The target was a thioredoxin domain-containing protein from Enterococcus: MVKQNEKAMLNQEKERAAVVLADNETCVLFFYKDTCADCQKVYPTVYEEDQGENNIVFINLNQPKNRHYIKTYTLEKVPTFVTPKRRYVGTDTRKIQQLIAENNDERSED

The starting nanobody, numbered sequentially like the target, was: DVQLQASGGGSVQAGGSLRLSCVASQNIVTTYSLGWYRQVPGSQRERVALINPNAIIYAGSVEGRFTISRDNAKNSIYLQMNNLKPEDSAVYYCRANNGKEYWGQGTQVTVSS

All structures and binding effects here are model predictions, and experiments might show something different.

In the first trial, the predicted interface for serine 33 to leucine was far worse than that of the parent sequence, at this point the starting nanobody. Ser33, in CDR1, had hydrogen-bonded to the target's Glu53, and the variant could not be placed reliably on the target. Leucine probably failed by putting a bulky hydrocarbon beside a carboxylate that had been paired with a small hydroxyl.

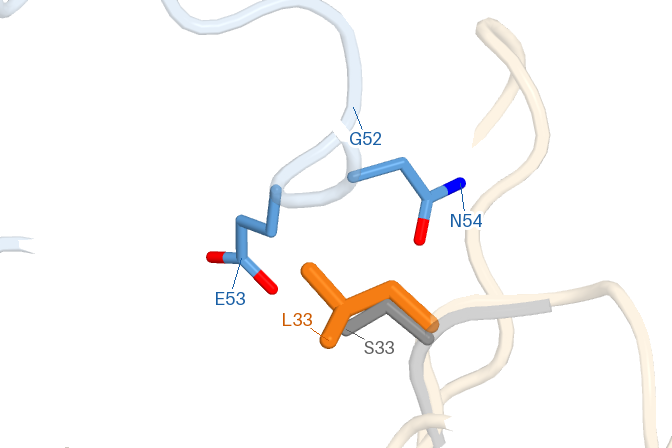
Serine 33 to leucine is overlaid on the parent's pose, with the old side chain in gray, the new one in orange and target Gly52, Glu53 and Asn54 in blue. In every panel, a dashed line is a polar contact in that particular model; the discussion ignores those that don't recur across predictions.

Next came alanine 55 to glycine, which was predicted to weaken binding sharply. This CDR2 alanine had rested against the target's Leu21 and Val57, and no dependable pose emerged without it. Losing the methyl group likely cost hydrophobic contact while making the backbone more flexible.

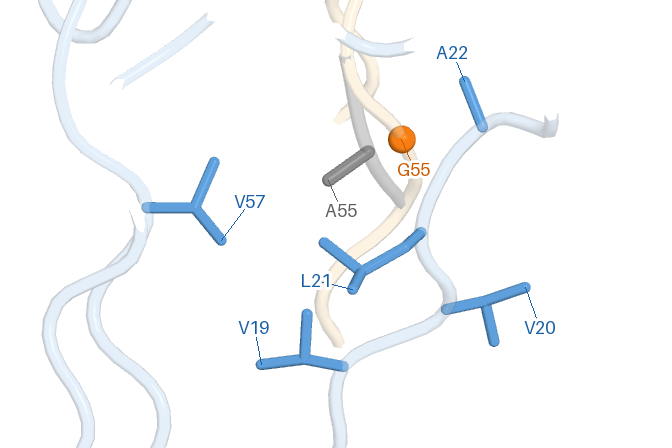
Alanine 55 to glycine is overlaid on the parent's pose near target Leu21 and Val57.

Carrying serine 33 to threonine, the modelled complex appeared much less stable than with the parent sequence. Threonine kept a hydroxyl that could in principle reach the target's Glu53, yet its binding mode was uncertain. Together with the leucine result, this suggested that position 33 had little room for extra bulk.

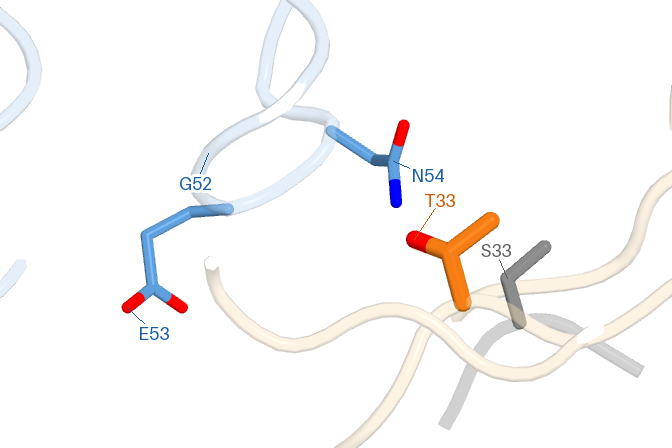
Serine 33 to threonine is shown with target Gly52, Glu53 and Asn54.

The computed interface for threonine 31 to tyrosine was far poorer than the parent's. Thr31, in CDR1, had only grazed the target's Asn54, and the variant had no reliable placement. So slight a contact did not explain so large a loss.

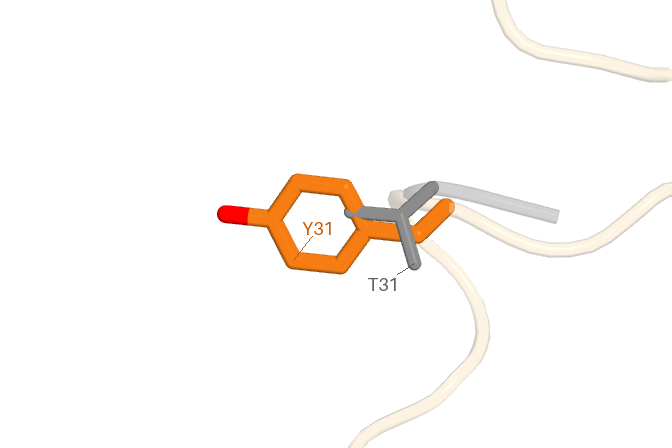
Threonine 31 to tyrosine is shown, with no target residue near enough to draw.

The fifth trial combined asparagine 97 to tyrosine, asparagine 98 to arginine and glycine 99 to asparagine, which together were predicted to improve binding. Of these CDR3 residues, Tyr97 lay against the target's Gly52, as Asn97 had. Position 98 had no lasting contact before or after, and position 99 lost a faint one with Gly52. An aromatic ring may have covered the target's glycine better, but the trial did not separate the swaps. All three entered the parent sequence.

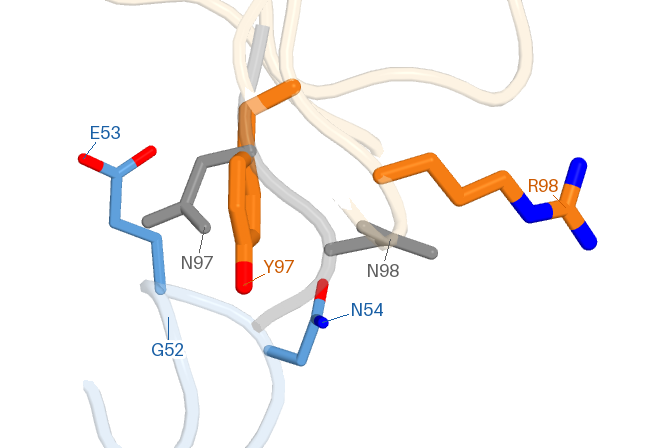
Asparagine 97 to tyrosine and asparagine 98 to arginine are shown with target Gly52, Glu53 and Asn54.

With the reversal of asparagine 99 to glycine, the modelled complex appeared about as stable as the new parent's. Neither residue held a steady contact with the target, so the preceding gain probably came from Tyr97, Arg98 or both. The parent sequence kept Asn99.

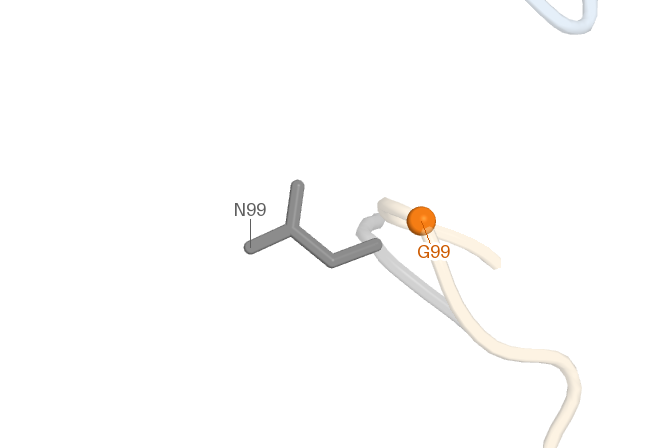
Asparagine 99 to glycine is shown, with no target residue within drawing range.

The predicted interface for isoleucine 56 to glycine, tyrosine 58 to tryptophan and arginine 95 to asparagine was far worse than the parent's. In CDR2, Ile56 and Tyr58 had made backbone hydrogen bonds to Val20 and Ala18 of a target strand, while Arg95 in CDR3 had formed a salt bridge with the target's Glu53. No trustworthy pose remained. Glycine may have loosened the strand pairing, and asparagine removed the positive charge, but no single swap could be blamed.

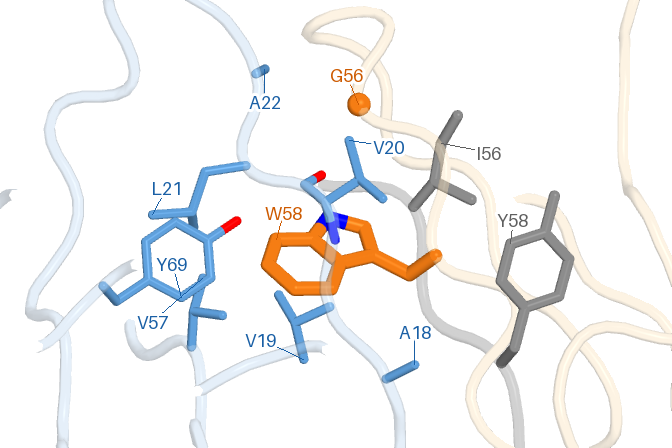
Isoleucine 56 to glycine and tyrosine 58 to tryptophan are overlaid on the parent's pose along target Ala18 to Ala22.

Then came asparagine 54 to aspartate, which was expected to weaken binding greatly. The binder's Asn54, in CDR2, had made a backbone-to-backbone hydrogen bond with the target's Ala22, touched its Cys27 and hydrogen-bonded to the backbone of the target's own Asn54. The variant found no convincing pose. Aspartate has a similar shape but lacks the amide donor, and its charge may have been unwelcome near the target's Glu25 and Glu53.

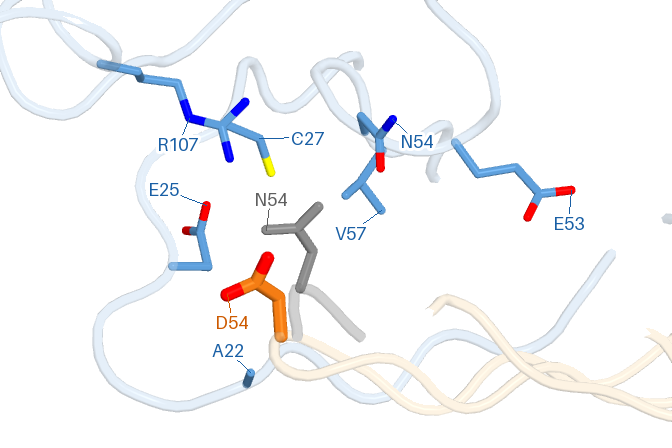
Asparagine 54 to aspartate is overlaid on the parent's pose among target Ala22, Glu25, Cys27, Glu53 and Asn54.

Carrying asparagine 54 to tyrosine, the computed complex looked far less stable than the parent's. Tyr54 kept the backbone bond to the target's Ala22, leaned on its Glu25 and Cys27 and hydrogen-bonded to its Arg107. However, the bond to the target's Asn54 backbone disappeared, as did one from the binder's Asn52 to the target's Glu53 backbone. The ring's contacts apparently could not replace the fit of the small amide.

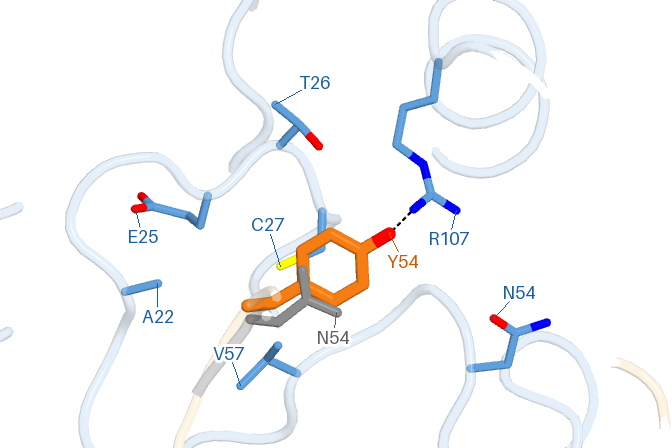
Asparagine 54 to tyrosine is shown with target Ala22, Glu25, Cys27 and Arg107.

For alanine 55 to serine, the modelled interface was much worse than the parent's. Ala55 had sat against the target's Leu21, and the variant's position was unresolved. A hydroxyl was probably costly to bury on this hydrophobic patch, which suited a plain methyl better than either serine or glycine.

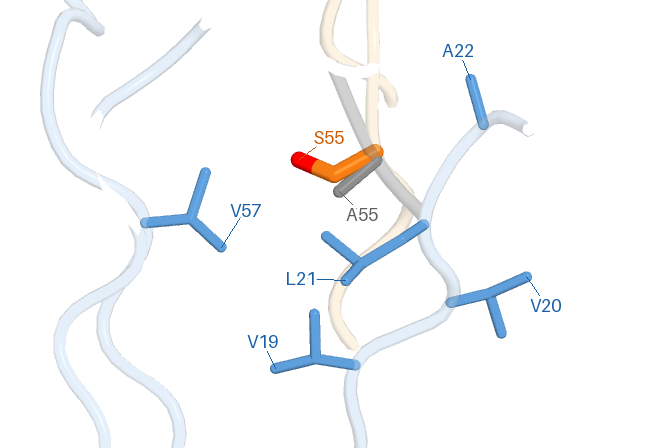
Alanine 55 to serine is shown near target Leu21 and Val57.

The eleventh trial was asparagine 54 to leucine, which was predicted to impair binding severely. No reliable pose showed what became of the contacts with the target's Ala22, Cys27 and Asn54. Leucine is close to asparagine in size, but its side chain cannot hydrogen-bond, which again pointed to a need for the amide.

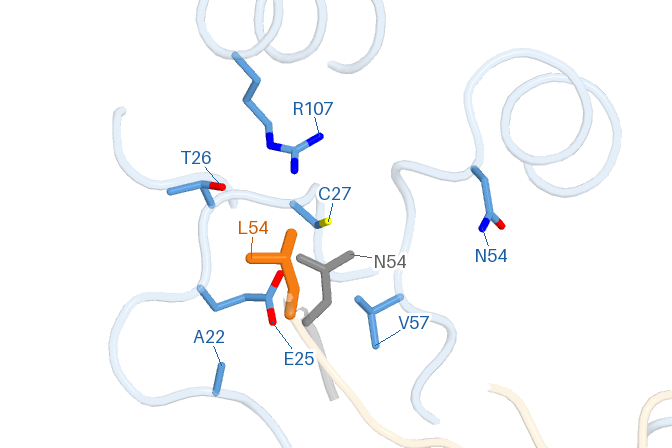
Asparagine 54 to leucine is shown with target Ala22, Cys27 and Asn54.

With leucine 50 to asparagine, the modelled complex appeared more stable than the parent's. This CDR2 position only brushed the target's Glu53 before and after, and the binder's Asn52 lost its hydrogen bond to that residue's backbone. The contacts at position 50 did not explain the gain, although a polar side chain may have been a better neighbour for the carboxylate. Asn50 joined the parent sequence.

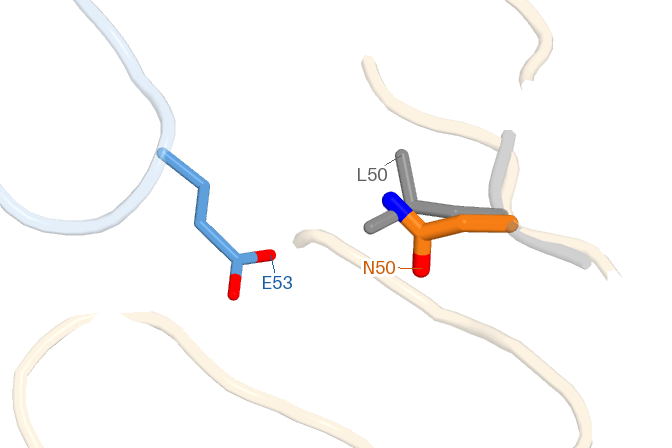
Leucine 50 to asparagine is shown beside target Glu53.

The computed interface for asparagine 54 to methionine, arginine 95 to lysine and tyrosine 97 to histidine was far worse than that of the updated parent. Met54 kept the backbone bond to the target's Ala22 and touched its Cys27 and Val57, but lacked the parent's hydrogen bonds to target Asn54 and Arg107. Lys95, despite its charge, did not keep the salt bridge to the target's Glu53. His97 exchanged packing against target Gly52 and Glu53 for hydrogen bonds to target Asn54.

Elsewhere, the binder's Ser33 let go of Glu53, its Gly60 lost a backbone bond to the target's Glu15, and its Gln44 gained a hydrogen bond to the target's Asn11. The lost hold on Glu53 and the missing amide at position 54 were both plausible causes.

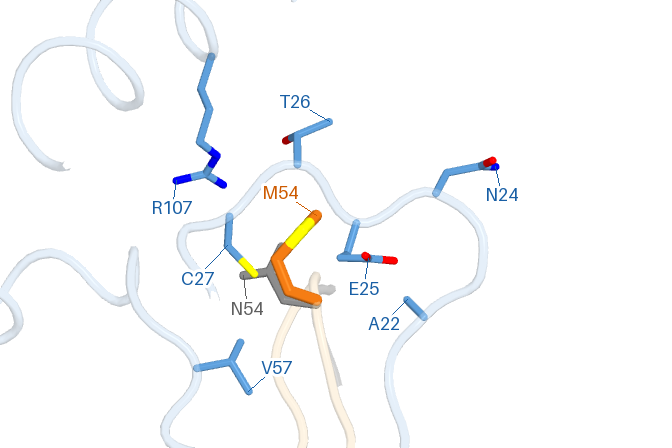
Asparagine 54 to methionine is shown with target Ala22, Cys27, Val57 and Arg107.

Next were proline 53 to leucine, tyrosine 58 to tryptophan and arginine 98 to glutamine, which together were predicted to weaken binding greatly. Pro53 in CDR2 and Arg98 in CDR3 had made only glancing contact with the target's Ala22 and Gly52, respectively, while Tyr58 had paired with its Ala18 backbone. The variant could not be positioned with confidence. Proline may have held CDR2 in shape, or tryptophan may have fitted poorly, but no swap was tested alone.

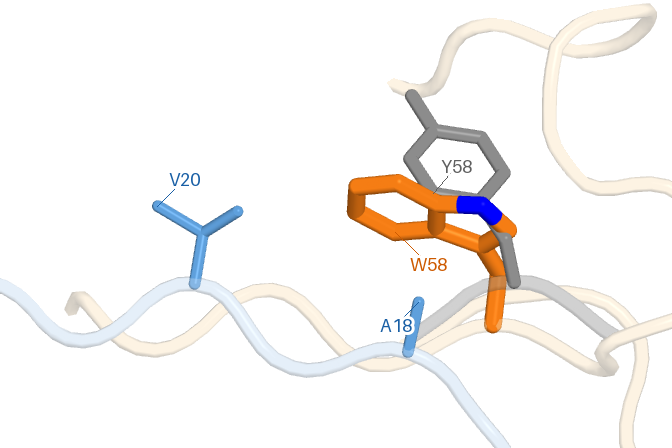
Tyrosine 58 to tryptophan is shown with target Ala18 and Val20.

Carrying tyrosine 97 to histidine alone, the modelled complex appeared about as stable as the parent's. His97 still lay against the target's Gly52, though no longer against its Glu53. The smaller ring seemed sufficient, suggesting that the loss seen with Met54 and Lys95 owed more to one or both of those swaps. The parent sequence kept Tyr97.

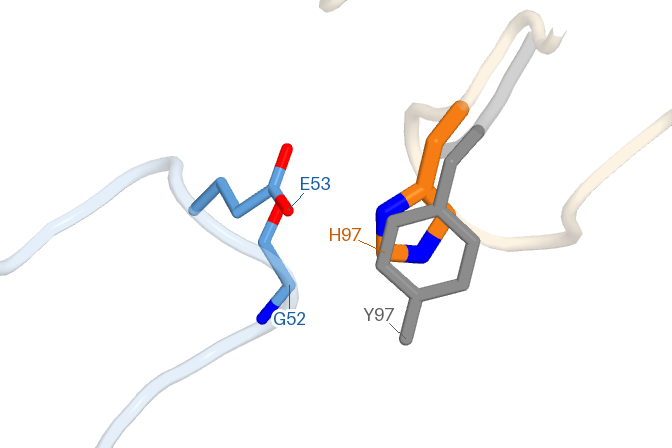
Tyrosine 97 to histidine is shown with target Gly52 and Glu53.

The predicted interface for asparagine 54 to phenylalanine, tyrosine 58 to arginine and arginine 98 to tyrosine was far poorer than the parent's. The swaps replaced the hydrogen-bonding amide, a residue paired with the target's Ala18 and one that skimmed its Gly52, and no dependable pose resulted. The loss matched the other replacements of the binder's Asn54, but could not be assigned to that swap alone.

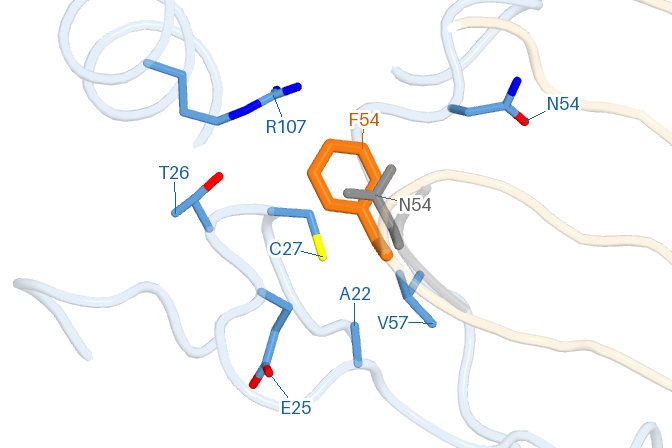
Asparagine 54 to phenylalanine is shown with target Ala22, Cys27, Asn54 and Arg107.

The best design carried Asn50, Tyr97, Arg98 and Asn99, had a confidently modelled interface and was predicted to bind far better than the starting nanobody: DVQLQASGGGSVQAGGSLRLSCVASQNIVTTYSLGWYRQVPGSQRERVANINPNAIIYAGSVEGRFTISRDNAKNSIYLQMNNLKPEDSAVYYCRAYRNKEYWGQGTQVTVSS

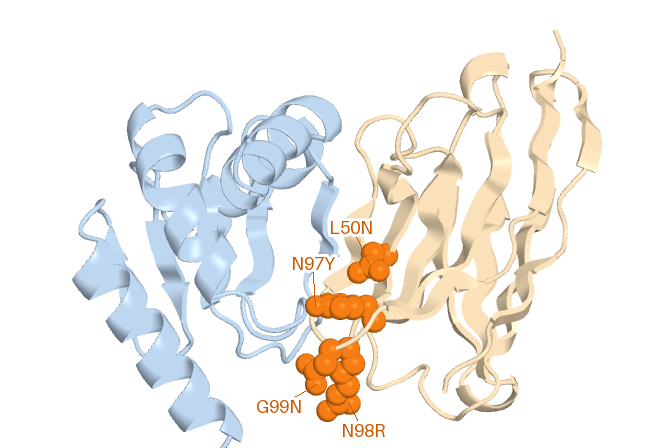
The final complex is shown with the target in pale blue, the binder in pale orange and the changed side chains as orange spheres.

Overall, the predictions favored a binder that paired its backbone with the target's, through binder Asn54, Ile56, Tyr58 and Gly60 opposite target Ala22, Val20, Ala18 and Glu15. Along that stretch they preferred a small, neutral amide at position 54 and a methyl at 55 against the target's Leu21. A second anchor surrounded the target's Glu53, held by the small hydroxyl of Ser33 and the charge of Arg95, with tyrosine or histidine at 97 covering the neighbouring Gly52. Framework Arg47 and Glu63 added salt bridges to the target's Glu15 and Lys65, though neither was varied.

The predicted gains came beside the Glu53 anchor, from a polar residue at 50 and the combined CDR3 swaps. The predictions disfavored larger side chains at 33, tyrosine at 31, acidic, aromatic or aliphatic residues at 54, and glycine or serine at 55. Changes to Pro53, Ile56, Tyr58 and Arg95 also looked risky, although that evidence came only from combined swaps.